# Design review: a minibinder against PncC

The target is the bacterial nicotinamide-nucleotide amidohydrolase PncC.

Target sequence: MSNITHVLADKLTALGWMMATAESCTGGLIAAQCTDSPGSSRWFDRGLVTYSNAAKSELLGVEPSLIAAHGAVSEEVARAMALGAVYRTQARAAVSVTGIAGPDGGSDAKPVGTVWFAWCIDGLVYSECKLFTGTRQDVRQASCVHALQALIQRLPVQT

Starting binder sequence: SRSLRILELMRRYENGEPLTVSEVLYLAAQSPRAREQFDKHKRDRGVEFGLGSPEERREILKEIVDILLEYVLAE

Folding the sequences together gives this model.
């Protein structure tokens, strides 16, 4: 994890960018990992923990009708969360995570371990669904690692 | 193409159509001047950024679209 955040810090600092997080099922773990590094205030702007549907709308501007139509754990909501995190903050890049960490809350269509991610990077949005195995803690931790690794991969190289 | 996407969004704005947060961010990213104007708008609103209302998006877009029109025509 510390190697991941060092690479992330180097890339964002080189771009002159800040990042933000929009977290649901991870409960703030991604922000905690980012801020564990000394000097993170130079590249980490804020974490928005939107655990309830109302919080997604109030803090990130996710339309209530979008949540009603697709559910909170969905590509559509993950993308809206990431966009909101960029629009509502000083960040030029954001990652959003919404999922079912378990042990309850799954369904046939969205089993426990289903996690939607989105990355908004200077106006471009990417999304991905992962199905993690293991305990609630395993799902949450794997989500944190993937969110940051995939963000690193999607950040532009300075030319 | 990128130019066609920019022109499509600008035409939708000119026709009074609301653009999404994603579309505003996309346009802002198309030039350094457009992004600076977007960032200035955010700074002027302080710690409470707009909620992404259609009205807020139109205010931001007015300045961005003017910049992008000059930028696209210059290229």
């Amino acid at each position: 994890m510390s190697n991941i955040t060092h690479v992330l810090a180097d890339k964002l600092t080189a771009l002159g960018w800040m990042m933000a997080t929009a977290e649901s099922c991870t409960g703030g773990l991604i922000a905690a990992q980012c801020t564990d590094s000394p000097g993170s205030s130079r590249w980490f702007d804020r974490g928005l923990v939107t655990y309830s549907n109302a919080a997604k709308s109030e803090l990130l501007g996710v339309e209530p009708s979008l949540i009603a139509a697709h559910g909170a754990v969905s590509e559509e909501v993950a993308r809206a969360m990431a966009l909101g995190a960029v629009y509502r903050t000083q960040a030029r890049a954001a990652v959003s995570v919404t999922g079912i960490a378990g042990p309850d809350g799954g369904s046939d269509a969205k089993p426990v371990g289903t996690v939607w991610f989105a990355w908004c990077i200077d106006g471009l949005v990417y999304s991905e669904c992962k199905l993690f195995t293991g305990t609630r803690q395993d799902v949450r931790q794997a989500s944190c690692v993937h969110a940051l690794q995939a963000l690193i991969q999607r950040l532009p190289v300075q030319t | 193409s990128r130019s066609l996407r920019i022109l499509e969004l600008m035409r939708r704005y000119e026709n009074g159509e609301p653009l999404t947060v994603s579309e505003v961010l996309y346009l802002a990213a198309q030039s350094p001047r457009a992004r600076e104007q977007f960032d200035k708008h955010k700074r002027d609103r302080g710690v409470e950024f707009g909620l992404g209302s259609p009205e807020e998006r139109r205010e931001i877009l007015k300045e961005i679209v003017d910049i992008l029109l000059e930028y696209v025509l210059a290229e």

All structures and binding effects described here are computed, and none is measured.

## F38R, F49Y, L51D and E56M

Binder Phe38 in helix 3 rests on target Tyr87, which Glu56 in helix 4 only grazes. The binder's loop residues Phe49 and Leu51 lie against target Arg88. As a result of these four swaps, predicted affinity decreases.

The mutant has no reliable bound position, so the starting design remains the baseline. Replacing two hydrophobic contacts with charges plausibly costs packing, though no single swap can be blamed.

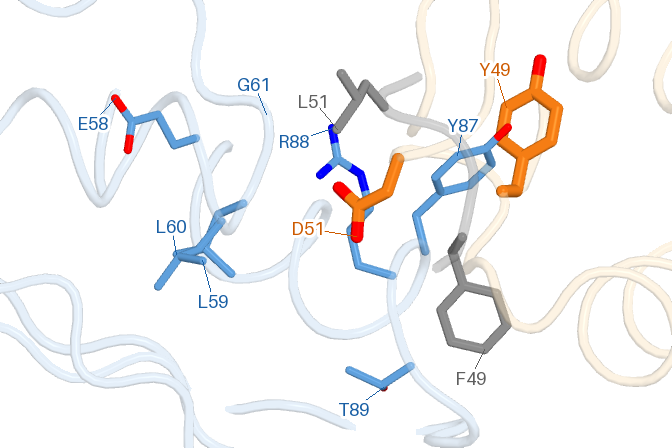
L51D and F49Y near target Tyr87 and Arg88, with old side chains in gray, new ones in orange and target residues in blue. Each close-up shows one of several predicted models, with close polar atoms joined by dashes; some don't hold up in repeat predictions, and the text doesn't count them.

## L25Y, F49E, L51E and E56L

Binder Leu25 in helix 2 touches target Val86 and Tyr87. It becomes tyrosine, both loop residues on target Arg88 become glutamate, and the binder's peripheral Glu56 becomes leucine. If I had to sum up the predicted binding in a word, it'd be worse.

No dependable complex emerges. Acids beside an arginine look attractive, but they may not repay the hydrophobic packing they replace.

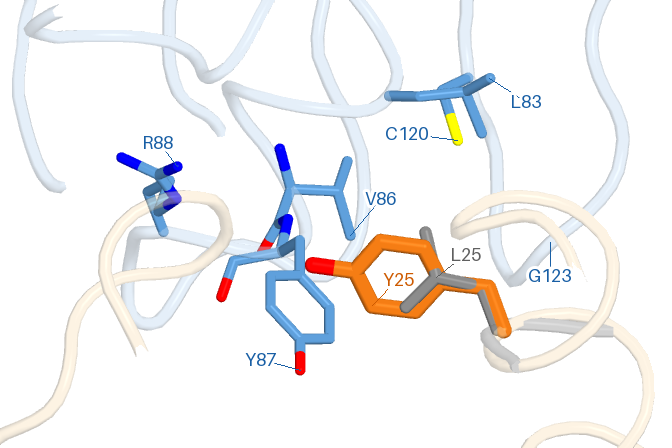
L25Y beside target Leu83, Val86 and Tyr87.

## A29R

Binder Ala29 in helix 2 sets its methyl group against target Asp122. Annotation for A29R: strongly affinity-enhancing in the prediction.

The arginine lies on target Leu124, with no salt bridge to Asp122, while binder Tyr26 leaves Leu124. Binder Val24 and Glu56 now engage target Tyr87, the latter with a hydrogen bond. The benefit may come from settling this particular interface more than from the added charge. A29R enters the baseline.

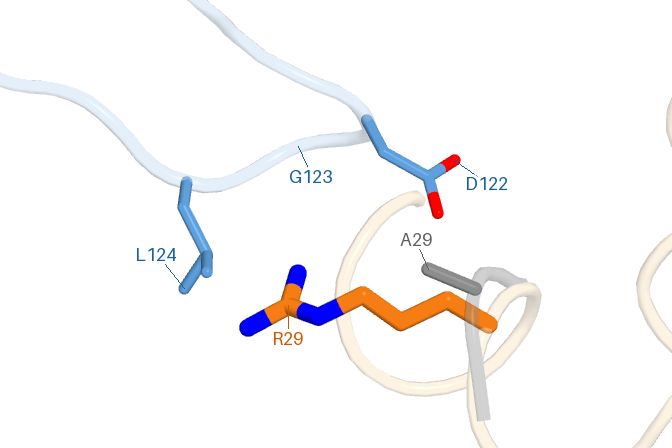
A29R beside target Asp122, Gly123 and Leu124.

## L25F

Binder Leu25, now touching target Tyr87 and Gly123, becomes a larger aromatic residue. What L25F does to predicted binding is weaken it sharply.

The model cannot place the mutant with confidence, and the swap is dropped. The rigid ring may be hard to accommodate while its surroundings stay as they are.

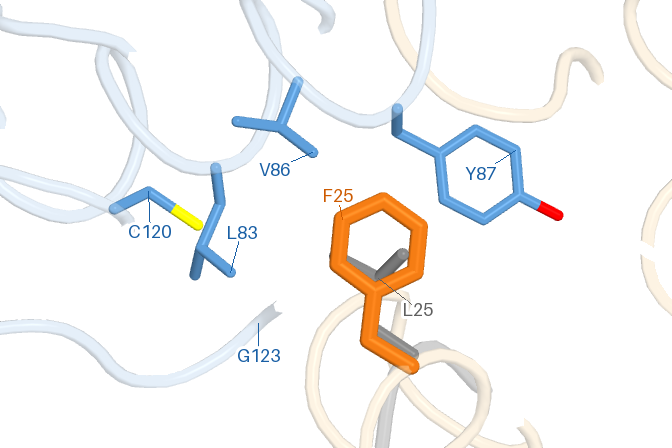
L25F among target Leu83, Val86, Tyr87 and Gly123.

## L25Y, R29H, L51A and R57A

Binder Leu25 contacts target Tyr87 and Gly123, and Arg29 contacts target Leu124. Binder Leu51 holds target Arg88 through packing and a backbone hydrogen bond, while Arg57 in helix 4 skims target Tyr87. As a result of these swaps, modelled affinity falls steeply.

The docking is uncertain and the baseline stands. Added bulk at position 25 and shorter side chains elsewhere could both contribute.

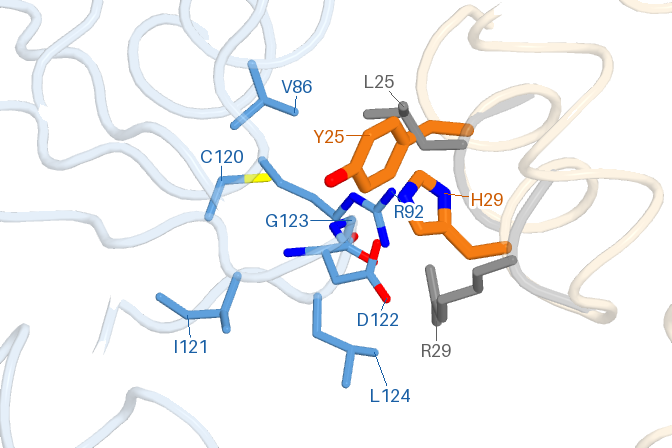
L25Y and R29H near target Val86, Asp122 and Leu124.

## L25F, Y26D and L61Q

Binder Leu25 sits on target Tyr87 and Gly123, whereas Tyr26 in helix 2 and Leu61 in helix 4 make no lasting contact with the target. Summed up briefly, the expected binding is much worse.

No convincing pose appears, so none of this is kept. The two polar swaps evidently do not rescue the phenylalanine.

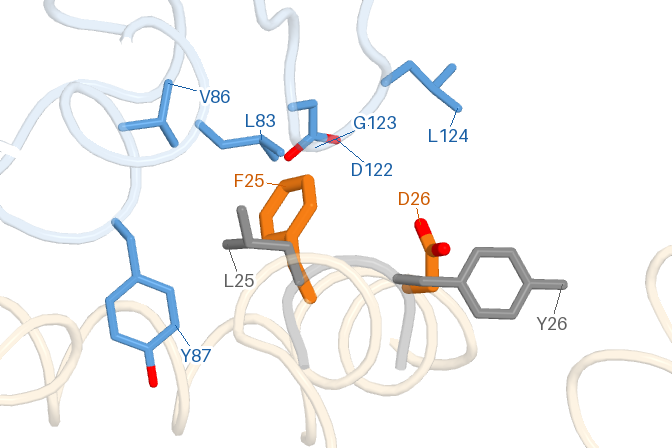
L25F and Y26D near target Leu83, Tyr87 and Leu124.

## L25F, D39F and G50T

Binder Leu25, on target Tyr87 and Gly123, changes along with Asp39 in helix 3, which forms a salt bridge with target Arg92. The binder's loop residue Gly50 has no stable partner. Annotation for this trio: predicted to be affinity-enhancing.

The binder shifts, and its Phe25 covers target Leu83, Val86, Tyr87 and Gly123. Binder Phe39 meets target Val86, Arg92 and Asp122, while Thr50 only brushes the target. Binder Arg35 leaves the like charge of target Arg92 and hydrogen-bonds to the backbone of target Asp122.

Since L25F alone fares badly, its effect depends on its companions. Perhaps the two rings together support a new seating around target Val86. All three swaps join the baseline.

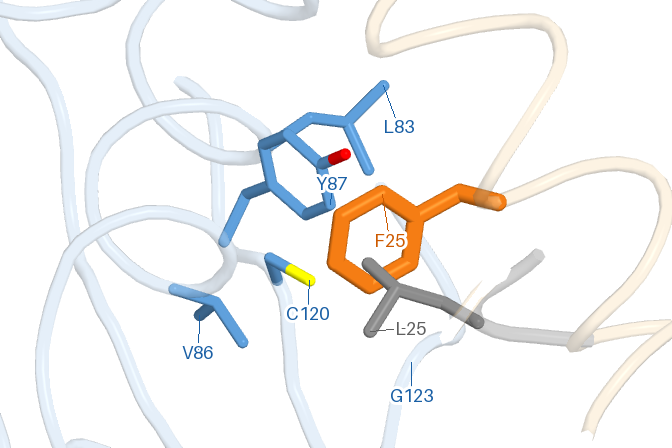
L25F with target Leu83, Val86, Tyr87 and Gly123.

## F25I, R35E and G46F

Binder Phe25 covers the patch around target Val86, and Arg35 in helix 3 holds target Asp122 through Leu124. Gly46, in the binder's loop, just reaches target Gln90. What these swaps do to computed binding is weaken it greatly.

The mutant finds no clear seat and is set aside. Losing the ring, reversing a charge beside target Asp122 and crowding the loop are all possible causes.

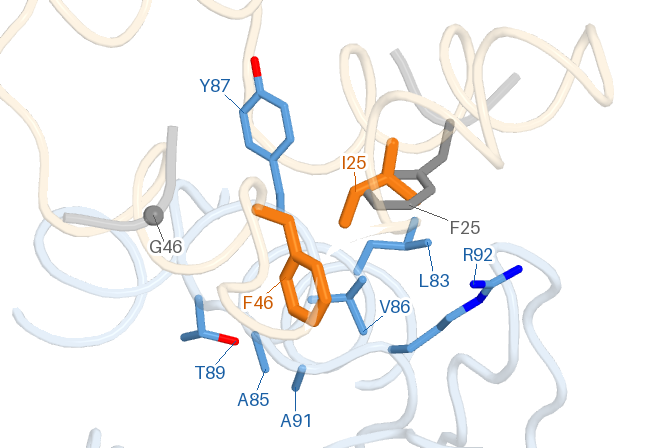
F25I and G46F near target Val86, Tyr87 and Thr89.

## E36L

Binder Glu36 in helix 3 forms a salt bridge with target Arg92. As a result of E36L, predicted affinity drops heavily.

The complex is no longer well defined, and the glutamate stays. Leucine cannot pair with a charge, so this lone swap suggests that the bridge matters, perhaps especially with the acid at binder position 39 already gone.

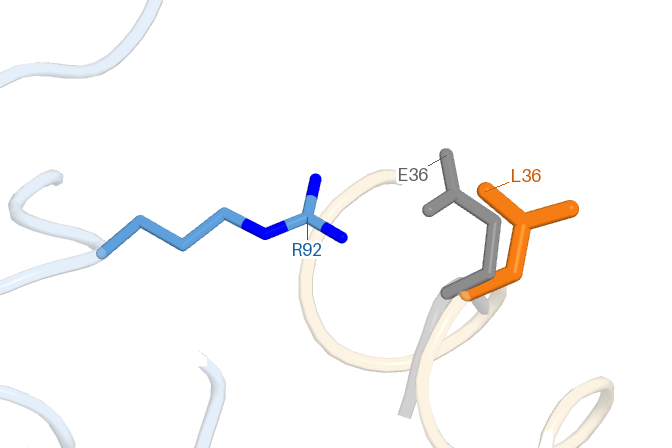
E36L beside target Arg92.

## F38Y and F39Y

Each swap adds a hydroxyl to a helix 3 ring: binder Phe38 on target Tyr87, and binder Phe39 on target Val86, Arg92 and Asp122. In a word, the predicted binding is worse.

Binder Tyr38 keeps only glancing contacts, and Tyr39 gains a hydrogen bond to target Asp122 but loses Val86. Binder Arg35 trades its bond to the target backbone for a salt bridge with Asp122, close to the like-charged Arg92. The new polar contacts seem not to make up for the lost packing, and both phenylalanines remain.

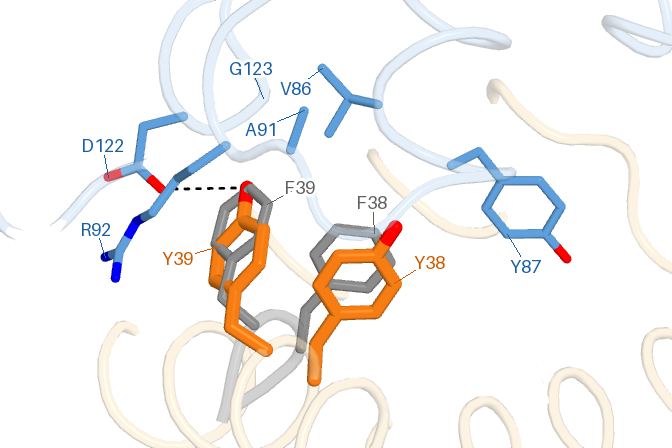
F38Y and F39Y near target Val86, Tyr87, Arg92 and Asp122.

## V21I and L61Q

Binder Val21 in helix 2 touches target Leu83 and Tyr87, and binder Leu61 now also leans on that tyrosine. Annotation for the pair: affinity-enhancing, as modelled.

Binder Ile21 keeps the valine's contacts and adds target Gly61 and Gly84. Binder Gln61 largely withdraws from target Tyr87 as Ile64 takes up contact, and binder Arg57 nears target Arg88. Isoleucine's extra carbon probably fills space over the glycines, although neither swap is tested alone. Both carry forward.

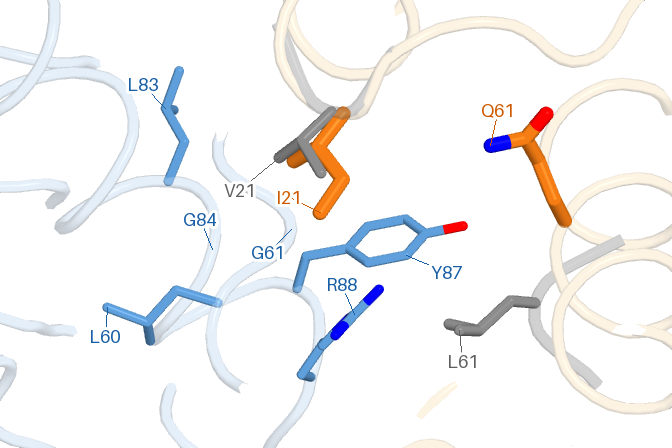
V21I and L61Q near target Gly61, Leu83, Gly84 and Tyr87.

## V24A and K42R

Binder Val24 in helix 2 rests against target Tyr87. Binder Lys42 in helix 3 hydrogen-bonds to the backbone of target Val86, Tyr87 and Thr89, and through its own backbone to target Gln90. What these swaps do to expected binding is weaken it severely.

Binder Ala24 loses contact, and Arg42 bonds to the backbone of target Val86, Thr89 and Ala91. The pose moves, taking binder Ile21 off both target glycines. The broader arginine tip, the missing valine or both may unseat helix 2. The baseline is unchanged.

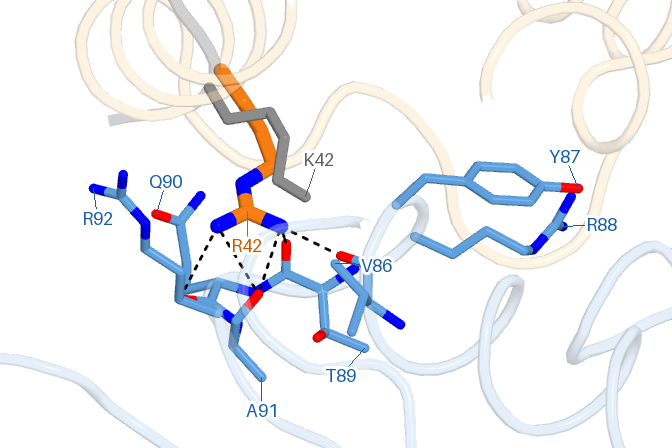
K42R beside the target stretch from Val86 to Arg92.

## K42D, G46S, T50V and I64V

Binder Lys42 bonds to the target backbone, Gly46 grazes target Gln90, Thr50 bonds to the backbone of target Arg88, and Ile64 in helix 4 touches target Tyr87. As a result of these swaps, computed affinity decreases greatly.

There is no trustworthy pose, and the mutant is discarded. Aspartate and valine side chains cannot donate the hydrogen bonds that lysine and threonine supply, a likely part of the loss.

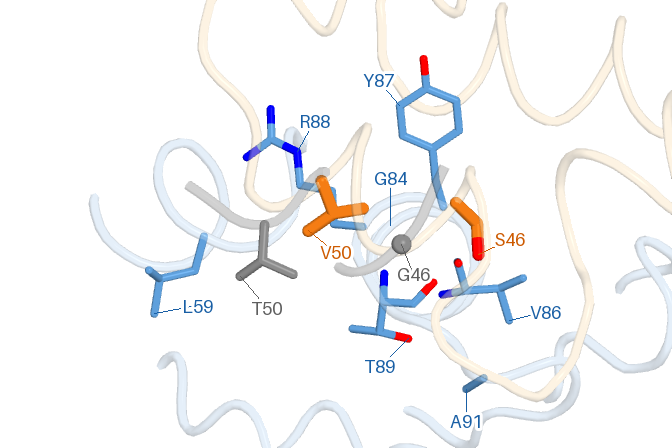
T50V and G46S near target Tyr87, Arg88 and Thr89.

## N15A, S22P, R29A and E70A

In binder helix 2, Ser22 lightly meets target Leu83 and Arg29 lies on target Leu124. Binder Asn15 in helix 1 and Glu70 in helix 4 have no persistent target contact. If I had to sum up the prediction in a word, it'd be better.

Binder Pro22 nestles against target Ala80 and Leu83, while Ala29 scarcely reaches target Leu124 and the other new alanines stay clear. Binder Thr50 gains target Thr89, and Phe49 leaves target Arg88.

Proline is often tolerated near a helix's start and may add useful nonpolar packing, though its share is not isolated. Binder Arg29, valuable earlier, appears dispensable in this setting. All four swaps enter the baseline.

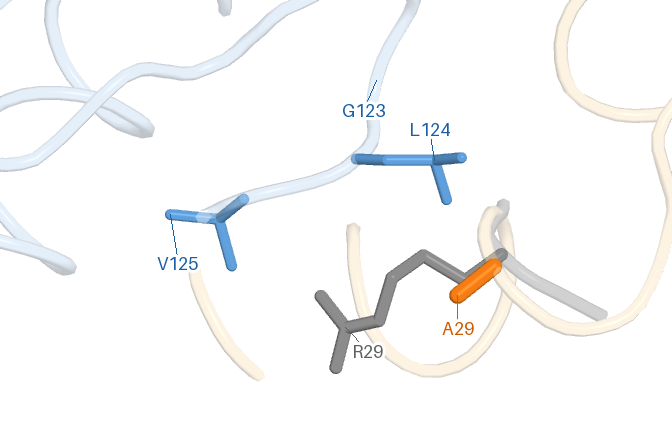
R29A beside target Gly123, Leu124 and Val125.

## F25Y, R35G, F39Y and R57Q

Binder Phe25 and Phe39 share target Val86 and Gly123, Arg35 bonds to the backbone of target Asp122, and Arg57 sits near target Arg88. Annotation for this set: predicted to be strongly affinity-reducing.

The binding mode is unresolved and the baseline stays. Hydroxyls in a nonpolar patch and a flexible glycine in helix 3 may outweigh any relief of charge repulsion.

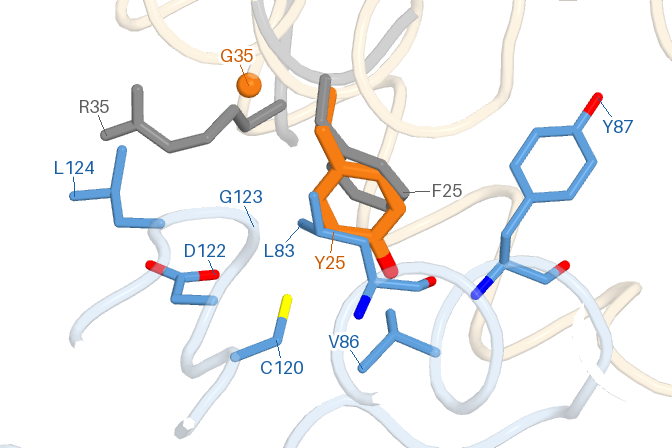
F25Y and R35G near target Val86, Asp122 and Gly123.

## G46S

Binder Gly46 now hydrogen-bonds through its backbone to target Gln90. What G46S does to predicted binding is leave it about as is.

The serine rests against Gln90 in place of that bond, and binder Thr50 loses target Arg88 and Thr89. The loop seems to tolerate this small exchange, but glycine stays in the baseline.

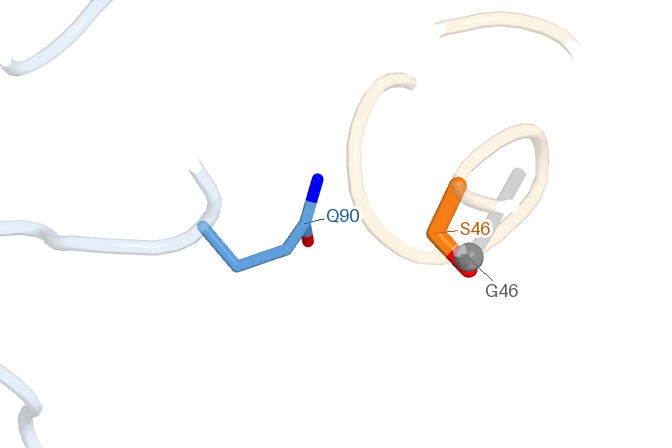
G46S beside target Gln90.

## F25L and K42F

Binder Phe25 spans target Leu83, Val86, Tyr87 and Gly123, while Lys42 bonds to the backbone of target Val86 and Thr89. As a result of the two swaps, expected affinity plunges.

No firm placement is found, and neither swap is kept. Leucine serves at position 25 in earlier baselines, which casts suspicion on losing the lysine's hydrogen bonds, but the shifted interface may also need the ring.

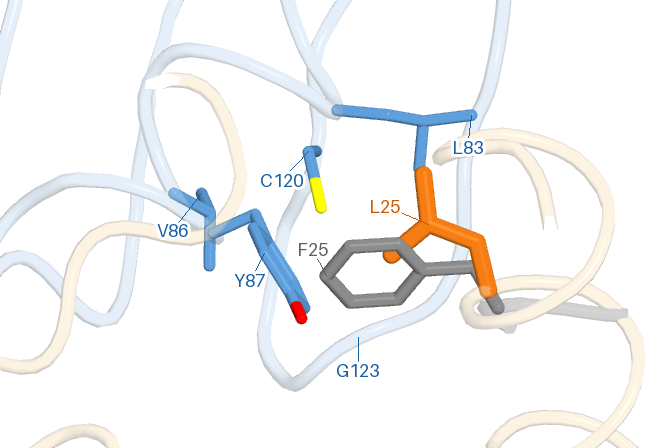
F25L among target Leu83, Val86, Tyr87 and Gly123.

## R35E, K42F, T50A and R57N

Binder Arg35 and Lys42 both bond to the target backbone, Thr50 lies on target Arg88 and Thr89, and Arg57 neighbours target Arg88. In short, the modelled binding is far worse.

The mutant has no credible docked arrangement and is dropped. Removing both side chains that donate those backbone hydrogen bonds is a plausible cause.

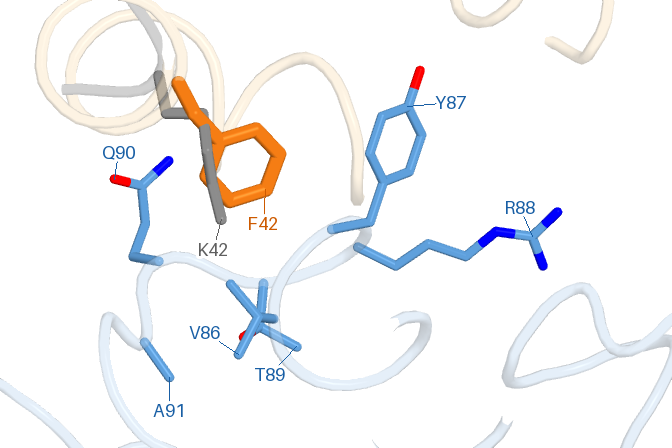
K42F near target Val86, Thr89 and Gln90.

## S1G

Ser1, at the binder's amino terminus, has no regular contact with the target. Annotation for S1G: affinity-neutral in the prediction.

The glycine makes no steady contact either, presumably because this end lies away from the interface. Serine is retained.

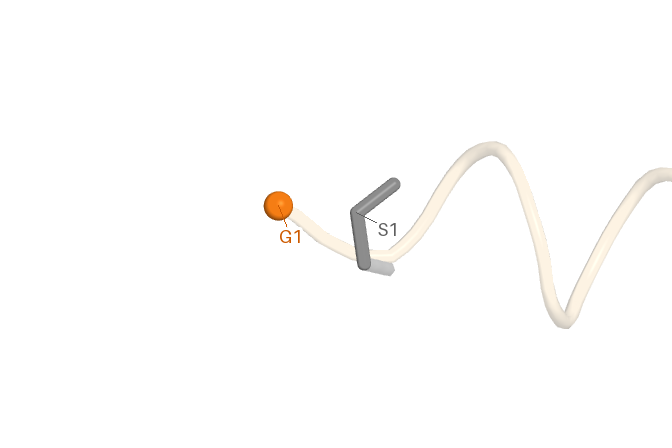
S1G in the binder, with no target residue close enough to draw.

## The resulting design

The best design carries N15A, V21I, S22P, L25F, D39F, G50T, L61Q and E70A, with position 29 back at alanine. It is predicted to bind far better than the start, with a confidently modelled interface.

Final binder sequence: SRSLRILELMRRYEAGEPLTIPEVFYLAAQSPRAREQFFKHKRDRGVEFTLGSPEERREIQKEIVDILLAYVLAE

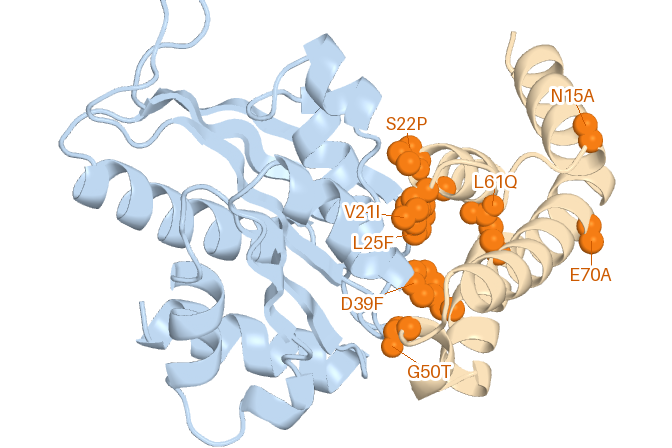
The whole final complex, with the target in pale blue, the binder in pale orange and side chains that differ from the start as orange spheres.

## What PncC wants from a binder

The predictions favor nonpolar cover over target Leu83, Val86, Tyr87 and Gly123. On the binder, that means branched Ile21, compact Pro22 and phenylalanines at 25, 38 and 39, supported by Ile64. Binder Phe25 is favored only once D39F and G50T accompany it, so those swaps are best transferred together.

Around this patch, the predictions favor specific polar partners: binder Glu36 for target Arg92, binder Lys42 for the backbone of target Val86 and Thr89, and binder Arg35 for the backbone of target Asp122. Only the glutamate's role rests on a single swap.

Every mutant that replaces binder Arg35, Glu36 or Lys42, puts tyrosine at 25, 38 or 39, or puts an acid at 51 has weaker predicted binding. Those changes are best avoided, although most are seen only in combination. Binder Arg43 and Arg57 remain near the like charges of target Arg92 and Arg88, respectively, and whether relieving either alone would improve predicted affinity is untested.